# Design review: a minibinder against a bacterial YaeQ family protein

The target is a YaeQ family protein from bacteria.

Target sequence: MAQKATIYKAHINIADLDRHVYVDMTHTIACHPSETLQRMMLRLLAWGLNADENLTFTKGVSAADEPDLWCKNLSDEIELWIDLGLPDEKRIRKASNRSKQVIIFAYGDRAAPIWWQQNKIKINQFDNISVVYIKDETLAELEALIERSMQLQLTIEGEQAWLSSNNGDCTIIPEWWHR

Starting binder: DRYEKYKKQYLELLAQGKSPLDAFIELQKRAAAEADGNGNASFMAVVSVYLDYKAGKLDLSELRRQ

Structure prediction before any mutation:
């Protein structure tokens, strides 16, 4: 029997000064027992960095046919596919073939560089995949912001981001391995 | 009004030596903490102050007028 997810609320104000996108939104985020708190916060960060009225969290971690987040248009076509982690070649190809754009948020200071070396030539063969690396230190800072009802402010300028709350601050400098 | 309140606070933070971005981030934290049930209006007021500053429409001399 699967354990129940823990429900978090995140009220987030986003000032994306690079895209001129301004958001005030509250997310109800389920963190399932199989997902780490760091991964949950990375889902929220990925949402904030790509904020769009049609961007949604999907139902499941590691669902074979779903990303972690996606943005669909009115015709049910996938405009943006966001994966968190280190997808294998089969999943990379599926994401690229089904979507206009793919972003992979790679993390894991030991595993992610190895994964990148193994997959970078294959990824470079697709014209719609971007890869961004998030350091373990950044994930730890994101985790430190967690409480059941979060009040968050995200500022994006110059391809850097600052996420803050009453619990602390996190500076995010995305390391793009591929654009 | 909200804009004038946050404009004054923003300029005060700059006068204290905060960078424009650090002052903006601090001001967003203040606006969020005020929990008045109309958080979006406060958030957008702070955004508007910052954008006006970046556009050259504000400077520290305005602290003397209020």
């Amino acid at each position: 029997m699967a354990q129940k997810a823990t429900i978090y609320k995140a009220h987030i104000n986003i000032a994306d000064l690079d895209r001129h996108v301004y958001v005030d939104m509250t997310h109800t985020i389920a963190c399932h027992p199989s997902e780490t708190l760091q991964r949950m916060m990375l889902r929220l960060l990925a949402w904030g960095l790509n904020a769009d009225e049609n961007l949604t969290f999907t139902k499941g971690v590691s669902a074979a046919d779903e990303p972690d987040l996606w943005c669909k248009n009115l015709s049910d076509e996938i405009e943006l596919w966001i994966d968190l982690g280190l997808p294998d070649e089969k999943r990379i190809r599926k994401a690229s073939n089904r979507s206009k754009q793919v972003i992979i948020f790679a993390y894991g200071d030991r595993a992610a560089p190895i994964w990148w070396q193994q997959n970078k030539i294959k990824i470079n063969q697709f014209d719609n995949i971007s890869v961004v690396y998030i350091k373990d230190e950044t994930l730890a800072e994101l985790e430190a912001l967690i409480e059941r009802s979060m009040q968050l402010q995200l500022t994006i300028e110059g391809e850097q981001a600052w996420l803050s709350s009453n619990n602390g601050d996190c500076t995010i400098i995305p390391e793009w391995w591929h654009r | 009004d909200r804009y004038e309140k946050y404009k004054k606070q923003y300029l005060e933070l700059l006068a204290q030596g905060k960078s424009p971005l650090d002052a903006f981030i601090e001001l967003q934290k203040r606006a969020a903490a005020e929990a008045d049930g109309n958080g979006n209006a406060s958030f957008m007021a702070v955004v508007s102050v910052y954008l006006d500053y970046k556009a050259g429409k504000l400077d520290l001399s305005e602290l003397r007028r209020q």

All structures and outcomes here are computed predictions, plausible but untested by experiment.

## Round 1: L51Y

The binder's Leu51, on helix 3, only grazes target Leu17 and Tyr22. With tyrosine there, predicted affinity is far lower. Tyr51 hydrogen-bonds to the target's His20, Tyr22 and Leu17 backbone, while binder Asn40 loses its backbone hydrogen bond to target Asp24. Fitting the larger ring may disturb the helix, though the contacts alone do not explain so large a drop.

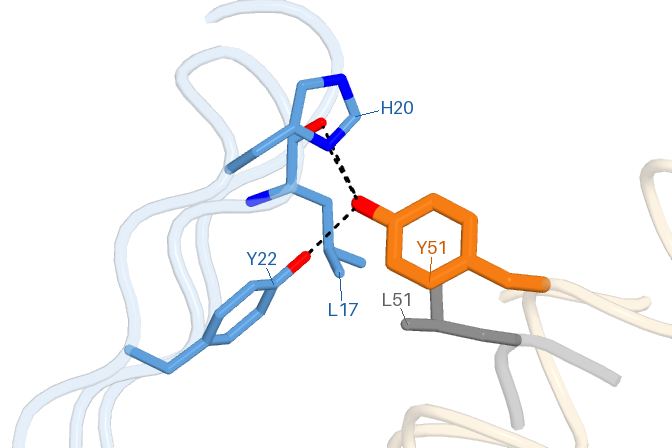
L51Y, with the old side chain in gray, the new in orange, and target Leu17, His20 and Tyr22 in blue. The close-ups each come from a single predicted structure, whose polar contacts are dashed; the description keeps to bonds found in a majority of the models.

## Round 2: G39P, F43I

On helix 3, Gly39 brushes target Asp24, and Phe43 covers target strand residues Asn13, Ile14, Ala15 and Tyr22. The pair ranks far worse. The binder shifts, Ile43 reaches only Asn13, and neither Pro39 nor binder Asn40 holds Asp24. Proline and β-branched isoleucine can both strain a helix, so either could be responsible.

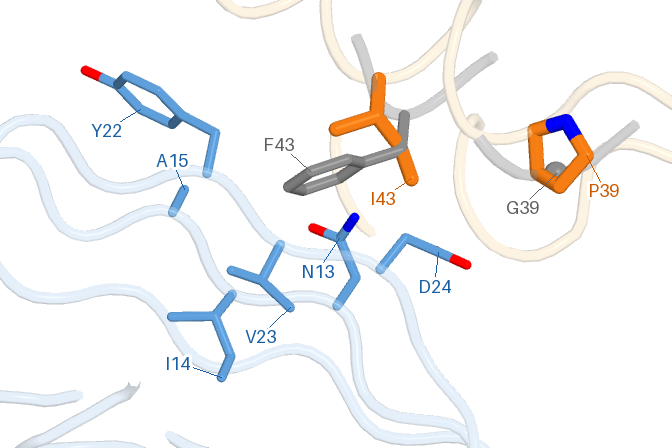
F43I and G39P beside target Asn13, Ile14, Ala15, Tyr22 and Asp24.

## Round 3: F24V, I25T, F43M, K54Y

On helix 2, Phe24 rests against target Ala15 and Thr155, and Ile25 against target Trp162. Binder Phe43 covers the patch around target Asn13, while Lys54 forms a salt bridge with target Glu157. These substitutions are predicted to weaken binding greatly. No reliable bound arrangement emerges, perhaps because they trim several hydrophobic side chains and remove a charge pair at once.

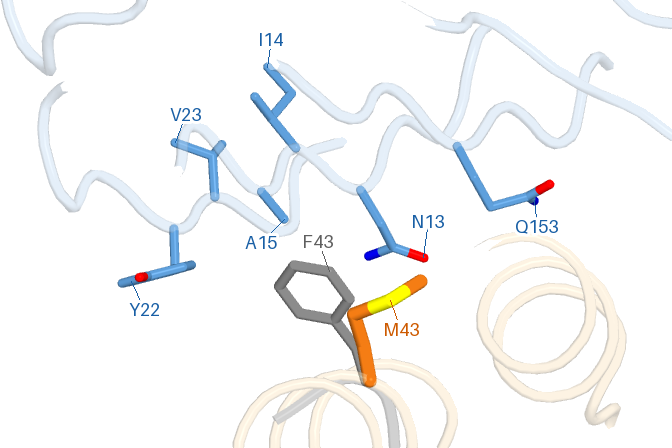
F43M, overlaid on the baseline pose, near target Asn13, Ala15 and Tyr22.

## Round 4: K29M, L51N

Binder Lys29, on helix 2, pairs with target Asp169, and Leu51 lightly touches target Leu17 and Tyr22. The variant ranks far worse. In its shifted pose, Met29 lies against target Ser164 and Ser165, Asn51 has no lasting partner, and binder Asn40 leaves target Asp24. Losing the salt bridge may matter, as may asparagine's poor fit to helices.

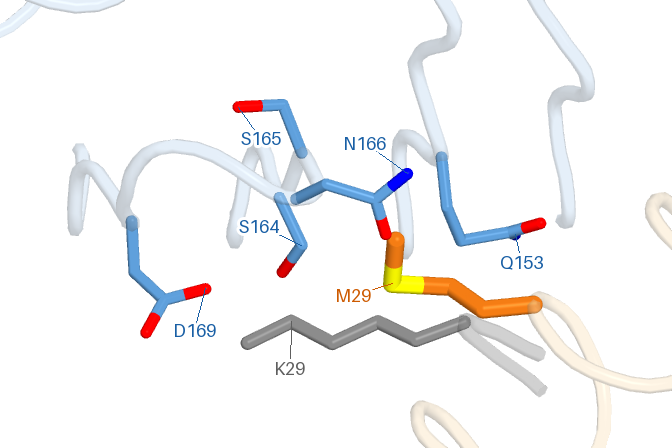
K29M with target Ser164, Ser165 and Asp169.

## Round 5: F24L, N40Y

Binder Phe24 contacts target Ala15 and Thr155, while Asn40 sits against target Asp24 and makes a backbone hydrogen bond to it. This design is predicted to bind more tightly, and it becomes the baseline. Tyr40 gives up that bond but spreads across target Asn13, Val23 and Asp24, whereas Leu24 hardly reaches Thr155. Broader packing by tyrosine is a plausible reason, but neither substitution is tested alone.

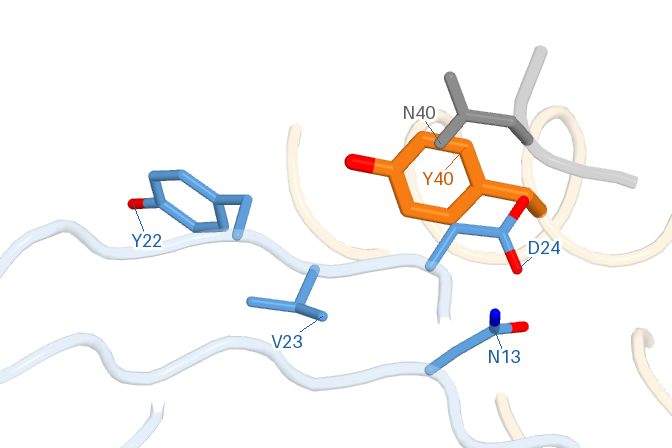
N40Y beside target Asn13, Tyr22, Val23 and Asp24.

## Round 6: K29M, A32G, Y40G, F43I

Binder Lys29 meets target Ser164 and Asp169, and Ala32 skims target Gln153. The binder's Tyr40 and Phe43 cover the strands around target Asn13. Predicted affinity is lower. Met29 trades the salt bridge for contact with Gln153, the glycines scarcely touch anything, and Ile43 sits on target Asn13, Tyr22 and Asp24. Lost packing, lost charge pairing and more flexible helices could all contribute.

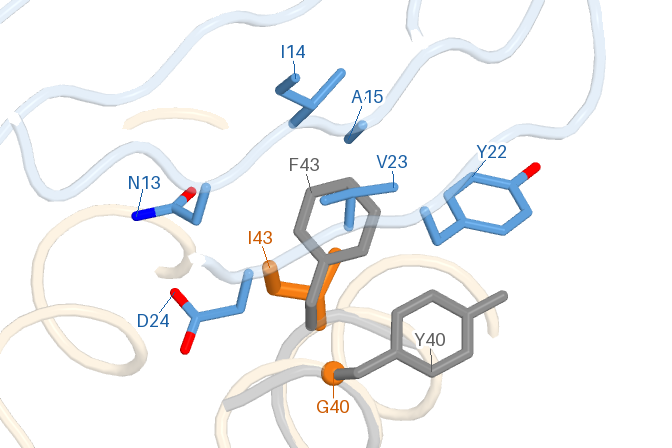
F43I and Y40G near target Asn13, Tyr22 and Asp24, with the baseline overlaid on the new pose.

## Round 7: Y40F, F43Y

Binder Tyr40 lies across target Asn13, Val23 and Asp24, and Phe43 across target Asn13, Ile14, Ala15 and Gln153. The exchange ranks far worse. Both rings keep these contacts, and Tyr43 adds hydrogen bonds to the target's Thr155 and its Ala15 and Leu154 backbone. The contacts do not explain the result, although burying a hydroxyl may cost more than its bonds repay.

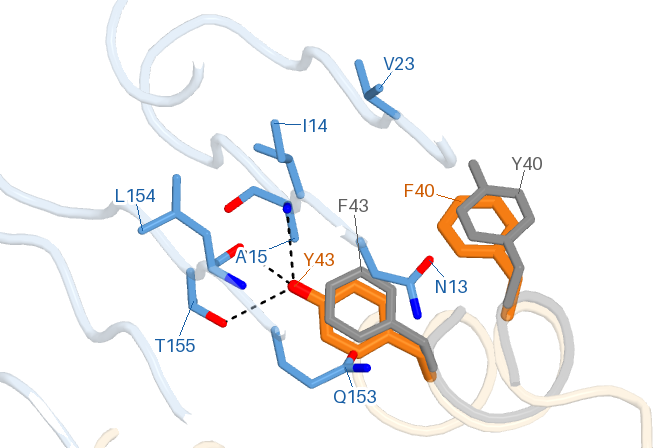
F43Y and Y40F with target Asn13, Ala15, Leu154 and Thr155.

## Round 8: L21D, L51V

Binder Leu21, on helix 2, leans on target Trp162, and Leu51 now leans on target Leu17. Predicted affinity is essentially unchanged, so the baseline stays. Asp21 and Val51 keep the same partners, which may explain the tolerance.

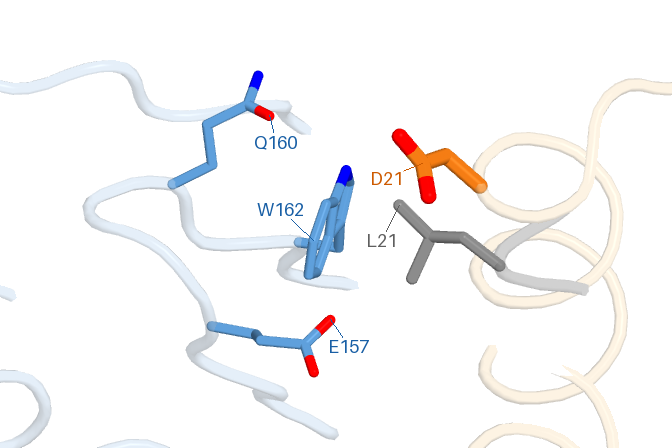
L21D beside target Glu157, Gln160 and Trp162.

## Round 9: F43L

Binder Phe43 still contacts target Asn13, Ile14, Ala15 and Gln153. Leucine is predicted to strengthen binding and is carried forward. Leu43 settles against target Asn13 and Tyr22, and binder Gln28 gains hydrogen bonds to the side chain and backbone of Asn13. A smaller, helix-friendly hydrophobic residue probably leaves Gln28 room to reach the strand.

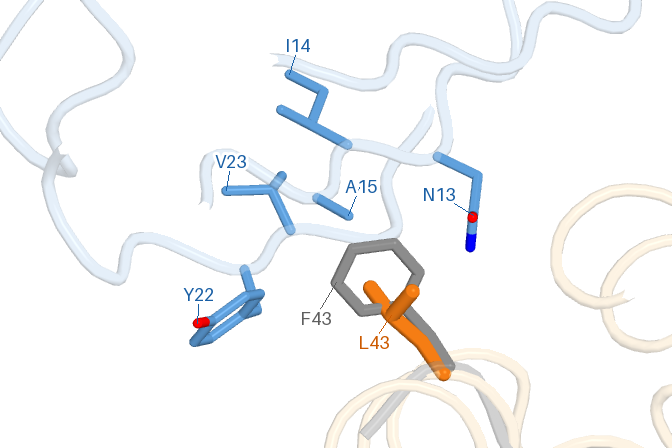
F43L near target Asn13, Ala15 and Tyr22, with the previous binder overlaid on the new pose.

## Round 10: Y40Q

In the new baseline, binder Tyr40 rests on target Tyr22. Glutamine ranks about the same and is not kept. Gln40 hydrogen-bonds to the backbone of target Tyr22 and Asp24, while binder Lys29 loses its salt bridge. The gains and losses seem to cancel.

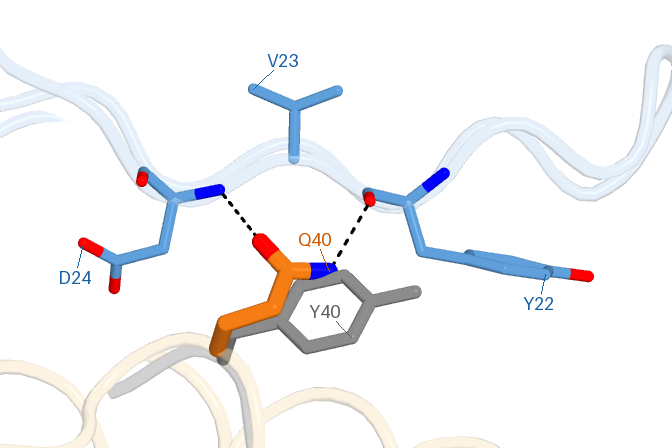
Y40Q with target Tyr22, Val23 and Asp24.

## Round 11: L21T, Y40R, Y50F, L51M

Binder Leu21 and Tyr40 contact target Trp162 and Tyr22, respectively. On helix 3, Tyr50 lies against target Leu17 and hydrogen-bonds to target Glu157, while Leu51 grazes Leu17 and Tyr22. Predicted affinity is far lower, and the binder cannot be placed with confidence. Removing the Tyr50 hydroxyl is one possible cause among several.

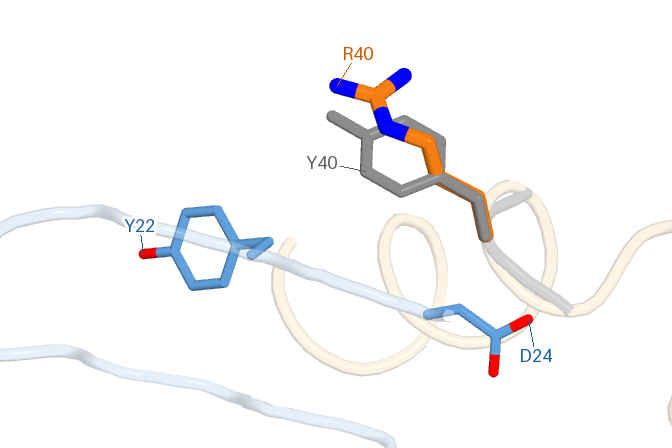
Y40R, overlaid on the baseline pose, beside target Tyr22 and Asp24.

## Round 12: L21F, L24Y, I25F, Y40Q

Binder Leu21 and Ile25 share target Trp162, Leu24 brushes target Leu17 and Thr155, and Tyr40 meets target Tyr22. The variant is predicted to bind more weakly. The new rings find contacts around Thr155 and Trp162, and Gln40 bonds to target Asn13. However, binder Gln28 loses its hydrogen bonds to target Asn13 and Leu154, suggesting that the added bulk or the competing glutamine displaces it.

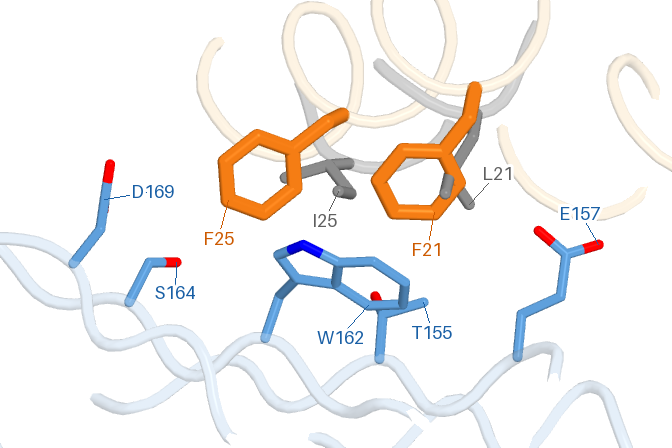
L21F and I25F with target Thr155, Trp162 and Asp169.

## Round 13: A32I, L43F

Binder Ala32 touches target Gln153, and Leu43 touches target Asn13 and Tyr22. Enlarging both ranks worse. Ile32 adds target Gln151 and Phe43 recovers its earlier patch, but binder Gln28 again loses its bonds to target Asn13 and Leu154. This fits the crowding inferred in round 9, though Ile32 may share the blame.

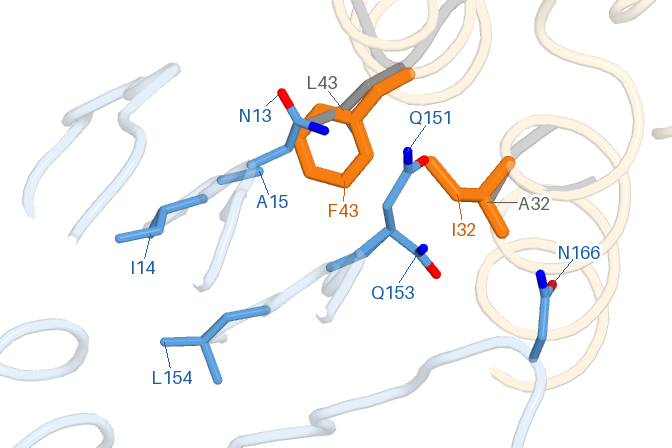
L43F and A32I near target Asn13, Gln151 and Gln153, with the baseline overlaid on the new pose.

## Round 14: L21W, L24N, L43P, Y50F

Binder Leu21 meets target Trp162, and Leu24 skims target Leu17 and Thr155. Binder Leu43 sits on target Asn13 and Tyr22, and Tyr50 bonds to target Glu157. The combination ranks far worse, with no dependable pose to inspect. Proline within helix 3 is a likely culprit, but its effect is not isolated.

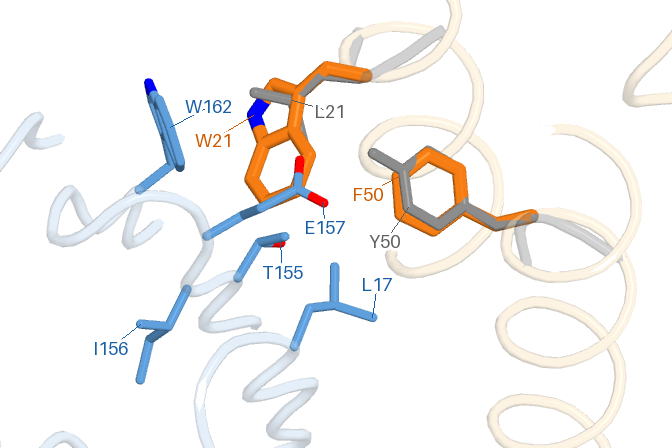
L21W and Y50F, overlaid on the baseline pose, near target Leu17, Glu157 and Trp162.

## Round 15: D22L, L24F, D36N, Y40Q

The binder's Asp22, on helix 2, and Asp36, in a loop, have no lasting target contact. Its Leu24 grazes target Leu17 and Thr155, and Tyr40 rests on target Tyr22. Predicted affinity is higher, and all four substitutions are kept. Phe24 fits against target Ala15, Leu17 and Thr155, Gln40 bonds to the backbone of target Tyr22 and Asp24, and binder Leu22 and Asn36 remain unengaged. Since Y40Q alone is neutral, fuller packing or less negative charge may supply the gain.

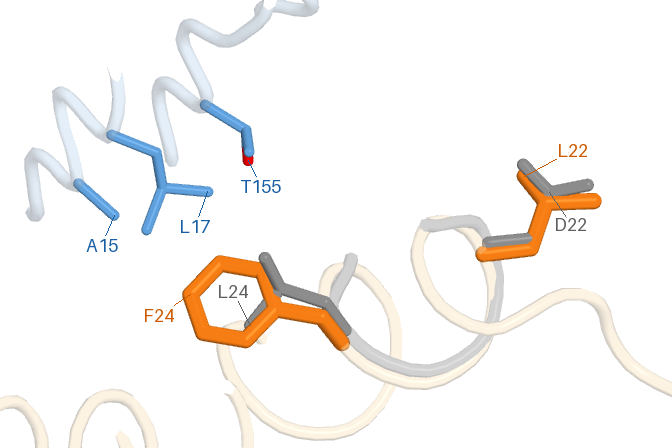
L24F and D22L, with target Ala15, Leu17 and Thr155.

## The resulting design

The round 15 design is the best overall and ranks far better than the start. It differs by D22L, D36N, N40Q and F43L, and its interface is confidently predicted.

Final binder: DRYEKYKKQYLELLAQGKSPLLAFIELQKRAAAEANGNGQASLMAVVSVYLDYKAGKLDLSELRRQ

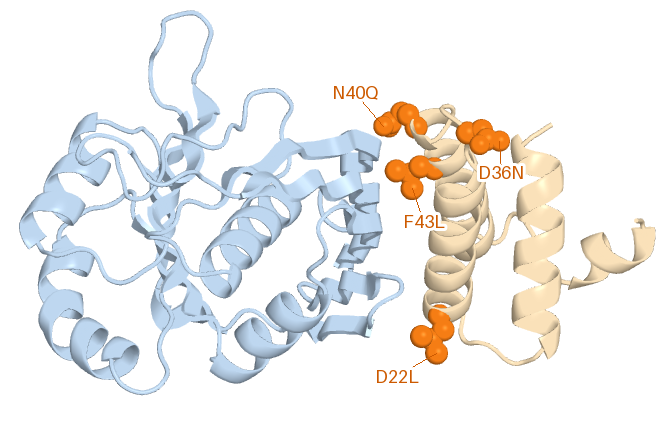
The final complex, with the target pale blue, the binder pale orange and side chains that differ from the start as orange spheres.

## What this target wants from a binder

The predictions favor two helices laid across the target's strands. On helix 2, hydrophobic Leu21, Phe24 and Ile25 cover the target's Ala15, Leu17, Thr155 and Trp162, although position 21 also accepts aspartate alongside L51V. On helix 3, Leu43, Met44 and Val47 gather around target Tyr22. Leucine at binder position 43 is the best-supported choice, apparently because it lets Gln28 hydrogen-bond to target Asn13.

Around this core, the favored design pairs binder Lys29 with target Asp169, and binder Tyr50 and Lys54 with target Glu157. These are replaced only in combinations, so their individual worth is uncertain. Binder position 40 can use either tyrosine for packing or glutamine for bonding to the target backbone.

The predictions argue against tyrosine at binder position 51. Less directly, they disfavor bulk that displaces Gln28, isoleucine or tyrosine at 43, and new prolines or glycines in the interface helices. Extra contacts alone do not promise higher predicted affinity.